# Side-chain edits in a minibinder against a C_GCAxxG_C_C family protein

The target was a C_GCAxxG_C_C family protein from Desulfovibrionaceae, possibly a single domain of it.

Target sequence: MSCAQALATTYADLVGLREEQAKALASGFGLGMGRKQTCGALTVALMLSGLAGKGDACASLMDAFEKEMGSTQCAFFVDQFGYSRCRDLLRFVSRQLNERAFG

Starting binder: SPEKRAILDRQRYLLDYFNFTLLLELERNKELSPKEKKEIEEEFDVLIAQAKKAIDRGDVEKTKEIAKVMREKIKKQPKLSNFLIDIPEEIINA

A model of the two together, with the target as the first chain:
Amino acid sequence: MSCAQALATTYADLVGLREEQAKALASGFGLGMGRKQTCGALTVALMLSGLAGKGDACASLMDAFEKEMGSTQCAFFVDQFGYSRCRDLLRFVSRQLNERAFG
Amino acid sequence: SPEKRAILDRQRYLLDYFNFTLLLELERNKELSPKEKKEIEEEFDVLIAQAKKAIDRGDVEKTKEIAKVMREKIKKQPKLSNFLIDIPEEIINA
Repeated sequence: MSCAQALATTYADLVGLREEQAKALASGFGLGMGRKQTCGALTVALMLSGLAGKGDACASLMDAFEKEMGSTQCAFFVDQFGYSRCRDLLRFVSRQLNERAFG
Repeated sequence: SPEKRAILDRQRYLLDYFNFTLLLELERNKELSPKEKKEIEEEFDVLIAQAKKAIDRGDVEKTKEIAKVMREKIKKQPKLSNFLIDIPEEIINA
């Protein structure tokens, strides 16, 4: 839940967002947009990629996330593991962002 | 009481936010060696676990005490971003 906000605020300076803007933008994507849909950390990673000028690679990031983590959907993780996978998901998207855009 | 519950809820949110923010700062950090990053993660994992237990039992003051330790440890690590200090400070002032 707070993982999407932490991701957004950590990268805010690199994409020209104020901390409060980044936090506010990310707040709508917790718990898969409140419906256990697309993982909020992944959604924020896509937004950050777009701000960095790499938005046209979104399918590649979605594919990599699905391949490595098993699903793009919050329900897959929460229903099986609760919140224990949140750090793994966050570490993965952070590494993808660093490799793809902020390196 | 409702007031105490509100403080504990805020402390829990801030603790989780700190946990994730520290992880991300270490992932981005180019000044710390992999060994140093692992040592920092292990050290803060202990403090975070202790704070979580304190929050679970309703111990607002113990949580603040642990956050003060976190703040001091961040201050003593010049290779970490100073911005990290703000989160333990918010826990202390919750």

All complexes described here were modeled, and all binding outcomes are predictions rather than measurements.

Design 1. The starting binder, as the initial template, received F20Y and L24V in helix 1. F20 had rested against target S2, C3, C86, R87 and L90, and L24 against target A6, L7, T10 and L90. The design ranked about level with the template, and neither edit was kept. Y20 retained the same partners, while V24 traded A6 for Y11. Preserving an aromatic ring and a branched hydrocarbon probably sufficed for this largely nonpolar patch.

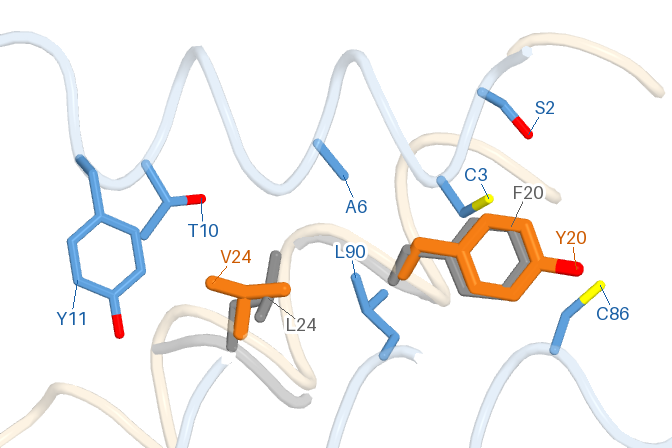
F20Y and L24V near target C3, A6, T10 and L90, with old side chains gray, new ones orange and target residues blue. Here and below, any dashes link polar atoms that lie close in one sampled model; the description keeps to bonds found in a majority of the models.

Design 2. Y17V was combined with D45Y in helix 2. Y17 had lain against target S2, Q5, A6 and K23 and hydrogen-bonded to T9, while D45 had formed a salt bridge with target R87. The result was a far poorer predicted binder, with no reliable placement on the target. Valine lacks tyrosine's reach and hydroxyl, and tyrosine lacks aspartate's charge, so either loss could have mattered.

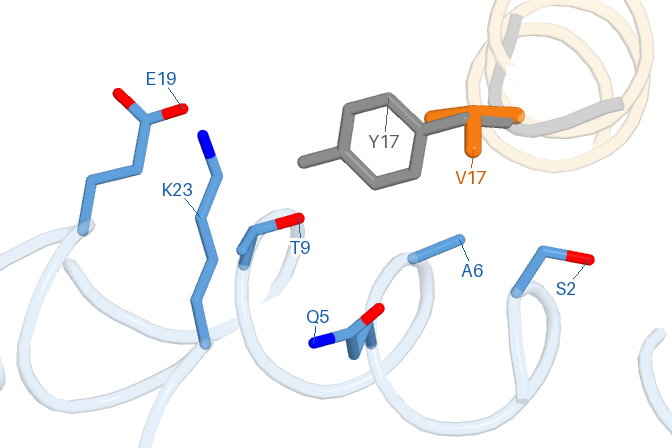
Y17V with target S2, Q5, A6, T9 and K23.

Design 3. D16P, E25D and E27Y all fell in helix 1. D16 had only grazed target S2, and E25 target T10, whereas E27 had made salt bridges to target R91 and R95. This design ranked lower, and its pose was uncertain. Proline may have disturbed the main binding helix, or tyrosine may have fitted badly beside the arginines.

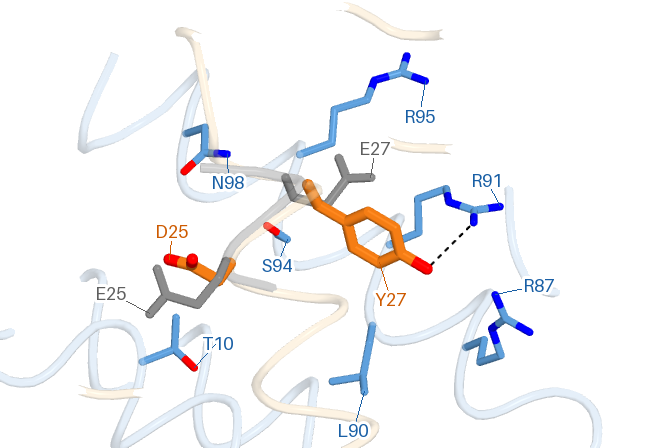
E27Y and E25D with target T10, R91, S94 and R95.

Design 4. L24T put a small polar residue at the site facing target A6, L7, T10 and L90, and E27D shortened the acid paired with target R91 and R95. The pair gave a poorer predicted binder. T24 lost A6 but hydrogen-bonded to T10. D27 kept its salt bridges and added a backbone hydrogen bond to target N98. The new polar contacts may not have repaid the reduced nonpolar packing by both side chains.

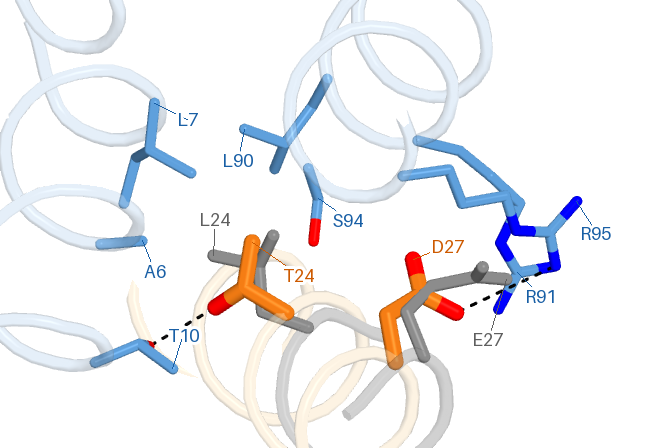
L24T and E27D with target L7, T10, L90, R91 and R95.

Design 5. Y13H was paired with F83Y in helix 4. Y13 had touched target S2 and hydrogen-bonded to Q5, while F83 had no persistent partner. The ranking hardly moved, and the template stayed. H13 made no lasting contact, and Y83 merely brushed target T10, suggesting that the contacts of Y13 contributed little.

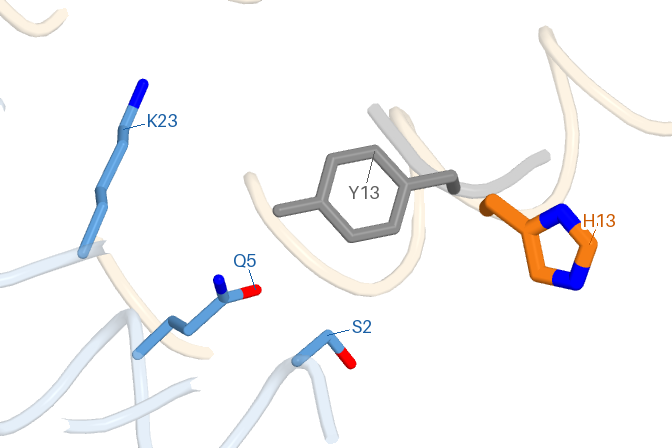
Y13H with target S2, Q5 and K23.

Design 6. The edits were R28K, at the end of helix 1, and F83L. R28 had hydrogen-bonded to the backbone of target T10, leaned on Y11 and L14, and formed a salt bridge with D13. F83 had lacked a stable contact. The design ranked higher and became the template. K28 kept the backbone bond and target L14, although Y11 and D13 dropped out of this model. L83 now met target T9 and E19, and binder E25 settled against T10. Leucine may have fitted this edge better than a rigid ring, but the edits were not tested separately.

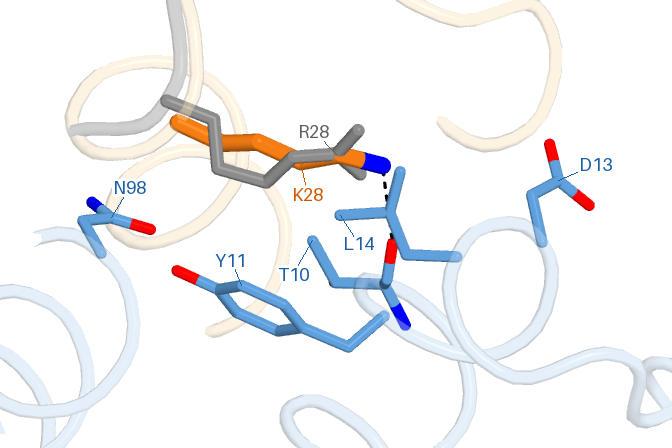
R28K with target T10, Y11, D13 and L14.

Design 7. T21S in helix 1 accompanied D86K in helix 4. T21 had lightly touched target A6 and T10, and D86 had no regular partner. Predicted binding was essentially unchanged, so neither edit was adopted. S21 remained marginal. K86 formed a salt bridge with target E19, but binder L83 lost its contact with that glutamate, perhaps offsetting the gain.

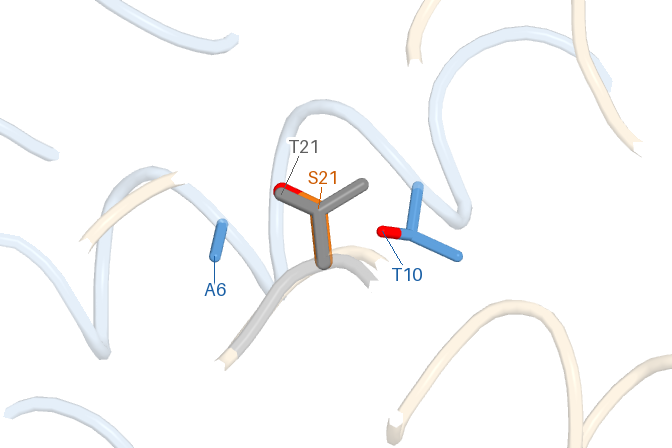
T21S with target A6 and T10.

Design 8. L24F enlarged the residue facing target A6, L7, T10 and L90. E41R, in helix 2, reversed a charge that had been paired with target R91. The design fell below the template in rank. F24 kept leucine's partners and reached target S94, while R41 lay close to the similarly charged target R87. Binder F20 lost contact with R87, and E27 no longer nestled against target R95. Crowding by the ring and charge repulsion were both plausible causes.

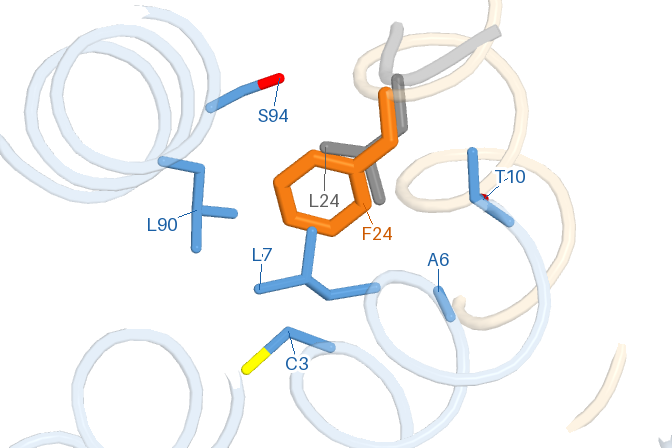
L24F with target A6, L7, T10, L90 and S94.

Design 9. Helix 1 received N19D, T21S and E25S. N19 had skimmed target R87, T21 had skimmed target A6 and T10, and E25 had rested on T10. The combination was a better predicted binder and took over as the template. D19 formed a salt bridge with R87, while both serines made only faint contact. Binder K30 lost its bond to the backbone of target G103, and L83 lost target E19. The added acid beside an arginine was the likeliest benefit, though it was never isolated.

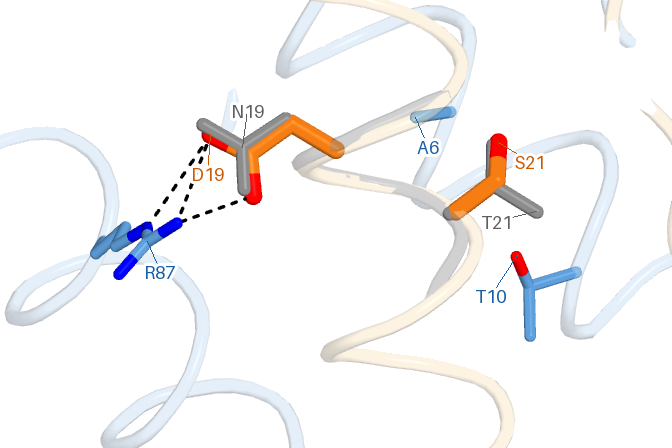
T21S and N19D with target A6, T10 and R87.

Design 10. The edits were L23D, L24K and D45A. L23 had lain along target R87, L90 and R91, L24 had covered target A6, L7, T10 and L90, and D45 had paired with R87. The design ranked far lower and could not be placed with confidence. Charges at the leucine positions would probably be costly to bury against nonpolar surface, and alanine could not supply the salt bridge.

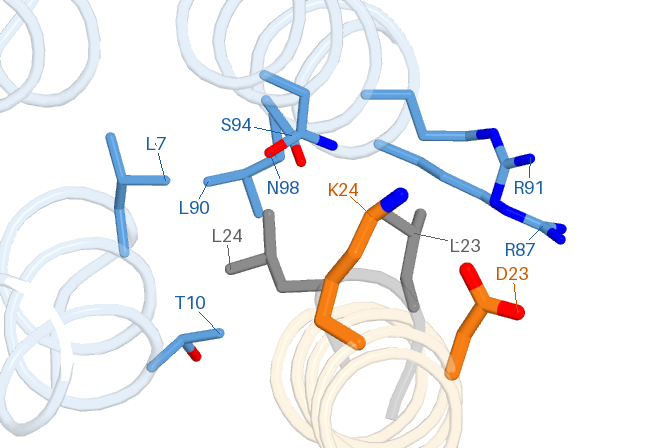
L24K and L23D with target L7, T10, R87, L90 and R91.

Design 11. Y13F removed the hydroxyl from a residue hydrogen-bonded to target Q5, and E41S removed the acid paired with target R91. No appreciable change in rank followed, and the template was retained. F13 still touched target S2, whereas S41 had no enduring contact. Both polar interactions appeared dispensable, perhaps because water could satisfy these groups at the rim.

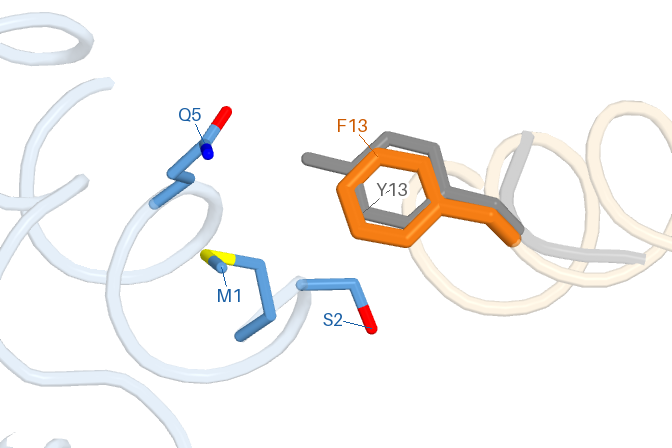
Y13F with target M1, S2 and Q5.

Design 12. D19E, E27S and K28R were made together. D19 had paired with target R87, and E27 with target R91 and R95. In the current template, K28 touched target T10, Y11 and L14, bonded to the T10 backbone and paired with D13. The design ranked alongside the template and did not replace it. E19 and R28 of the binder reproduced their predecessors' contacts. S27 gave up the salt bridges but hydrogen-bonded to target S94 and N98, which may have compensated.

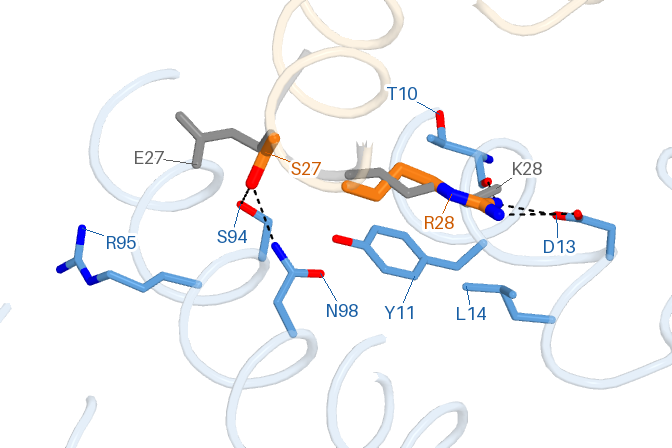
K28R and E27S with target T10, D13, S94, R95 and N98.

Design 13. Y17F removed the hydroxyl from the residue bonded to target T9, and L24E placed an acid opposite target A6, L7, T10 and L90. A much poorer predicted binder resulted, without a dependable pose. Burying a carboxylate was probably the larger penalty, although the lost hydrogen bond may have contributed.

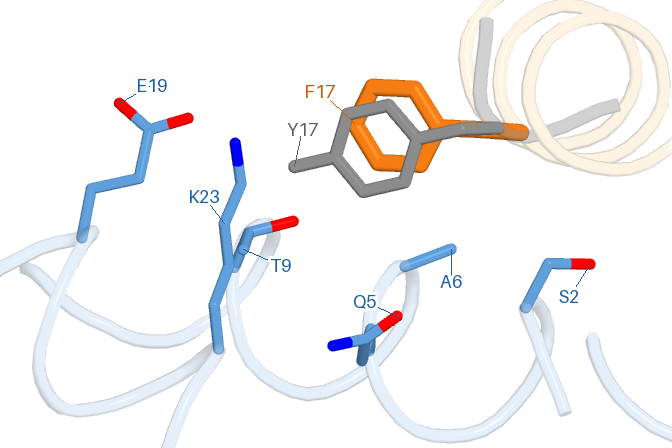
Y17F with target Q5, A6, T9 and K23.

Design 14. F20M replaced the ring lying against target S2, C3, C86, R87 and L90. K28V replaced the lysine that bonded to target T10 and D13 and touched Y11 and L14. This design ranked lower. M20 lost C86 and R87, and V28 kept only its packing against T10 and Y11. Binder Y13 and Y17 also shed contacts, while E41 gained a salt bridge to R87. Losing either the broad ring or the long basic side chain could explain the decline.

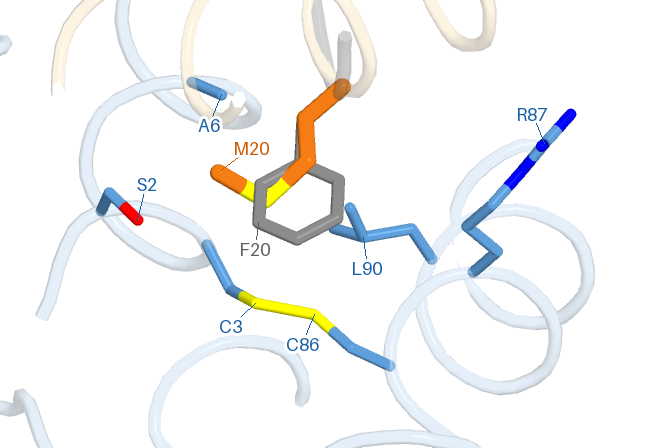
F20M with target S2, C3, C86, R87 and L90.

Design 15. L24F and K28F introduced neighboring aromatic rings. L24 had fitted against target A6, L7, T10 and L90, and K28 had bonded to the target T10 backbone and to D13. The rank dropped far below the template's, and no trustworthy pose emerged. The rings may have crowded the surface around T10, and phenylalanine could make neither of lysine's polar interactions.

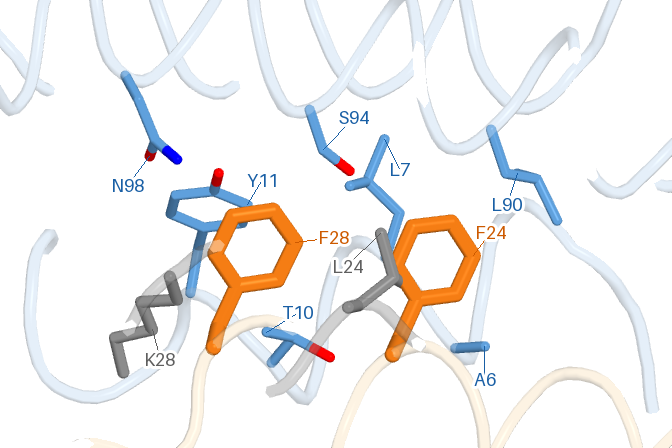
L24F and K28F with target L7, T10, Y11 and L90.

Design 16. Y17E and L24W were combined. Y17 had spanned target S2, Q5, A6 and K23 while bonding to T9, and L24 had occupied the patch around target L7 and L90. The design was a far poorer predicted binder whose position on the target remained unresolved. Tryptophan was probably too large for leucine's site, and glutamate offered no ring to cover A6.

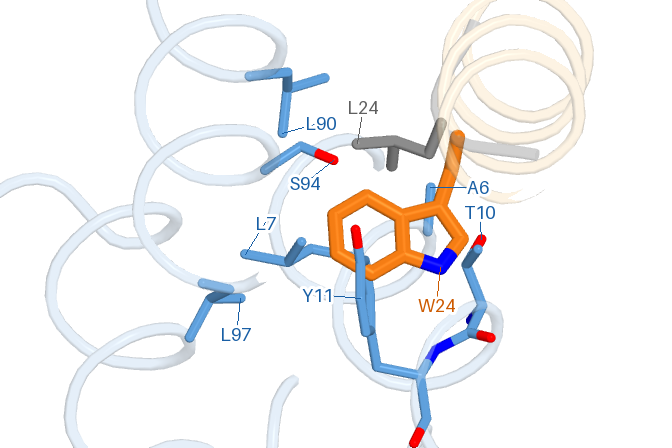
L24W, with the variant laid onto the template's pose, near target A6, L7, T10 and L90.

Design 17. The edits were F20M, S21T and E27I. F20 had reached from target S2 and C3 to C86, R87 and L90, S21 had grazed target A6 and T10, and E27 had paired with target R91 and R95. Together they lowered the ranking. M20 touched only C3, A6 and L90, and T21 met A6. I27 stayed against the arginines without salt bridges, and binder Y13 lost its contacts. Since serine had been tolerated at 27, the missing charge alone seemed an insufficient explanation. A nonpolar residue there, or the recurring loss of the F20 ring, was more plausible.

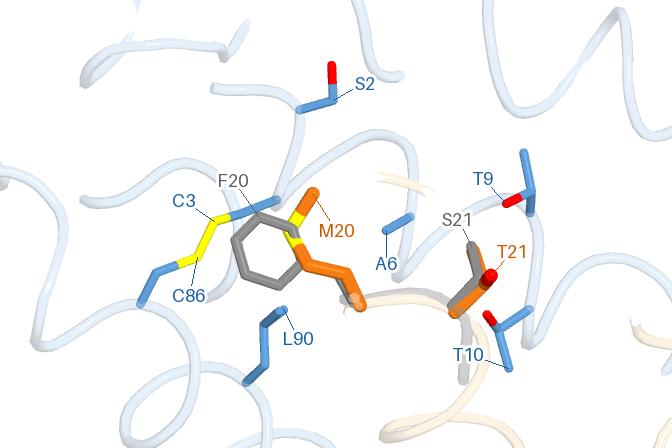
F20M and S21T with target C3, A6, T10, C86 and L90.

Design 18. Y17T shortened the residue that reached target Q5, A6, T9 and K23, and D45W replaced an acid paired with target R87. The design proved a poorer predicted binder. T17 contacted only target M1, hydrogen-bonding to its backbone, and W45 scarcely reached R87. Binder Y13 also shifted to M1, and F20 lost target S2. This rearrangement suggested that Y17 had helped seat helix 1, although the lost salt bridge could also have counted.

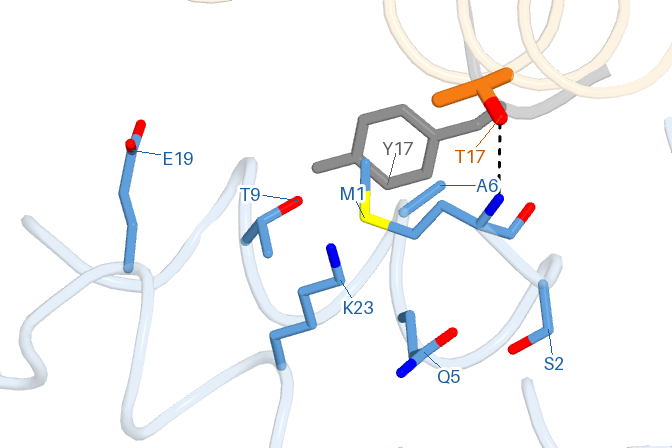
Y17T with target M1, S2, Q5, A6 and T9.

Design 19. L14N in helix 1 was combined with D86K in helix 4. Neither old residue had made sustained contact with the target. The design ranked higher and became the template. N14 remained out of contact, while K86 formed a salt bridge with target E19. Binder L83 lay against target T9 and E19, K30 regained the backbone of target G103, and Y17 lost target K23. The salt bridge probably helped, but D86K had brought no gain in design 7, so the changed template or an indirect effect of L14N may have mattered.

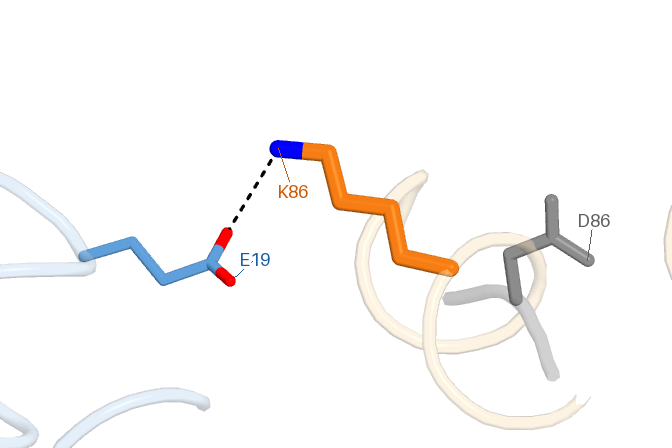
D86K with target E19, the old binder laid onto the new pose.

Design 19 was the best overall and a far better predicted binder than the start, with a confidently modeled interface. It carried L14N, N19D, T21S, E25S, R28K, F83L and D86K.

Final binder: SPEKRAILDRQRYNLDYFDFSLLLSLEKNKELSPKEKKEIEEEFDVLIAQAKKAIDRGDVEKTKEIAKVMREKIKKQPKLSNLLIKIPEEIINA

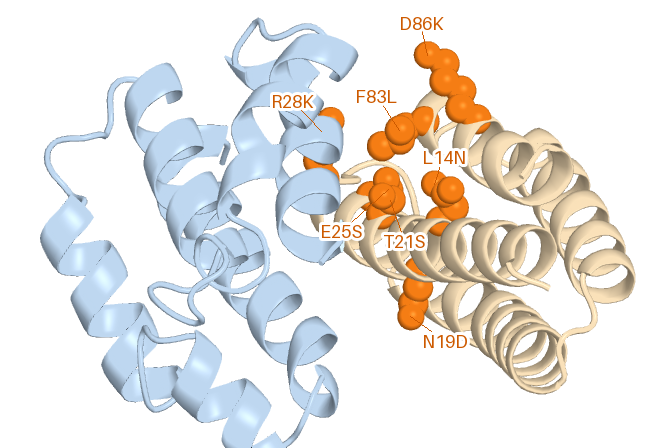
The final complex, with the target pale blue, the binder pale orange and side chains that differ from the start as orange spheres.

Because edits always came in groups, preferences at single positions remain inferences. The predictions favored an interface carried by binder helix 1: tyrosine at 17 against target Q5, A6 and T9, an aromatic ring at 20 against target C3, C86 and L90, and leucine at 23 along target R87, L90 and R91. Binder position 24 suited a moderately sized aliphatic residue, leucine or valine, facing target L7, T10 and L90.

Around this core, the predictions favored complementary charge. Binder acids at 19 and 45 met target R87, lysine or arginine at 28 served target D13 and the T10 backbone, and lysine at 86, beside leucine at 83, met target E19. Binder position 27 accepted glutamate or serine, while Y13 and E41 appeared replaceable.

The lower-ranked designs pointed to what to avoid in the binder: charges at 23 or 24, threonine or large rings at 24, replacement of Y17 or D45, methionine at 20, nonpolar residues at 27 or 28, proline within helix 1, and positive charge beside target R87.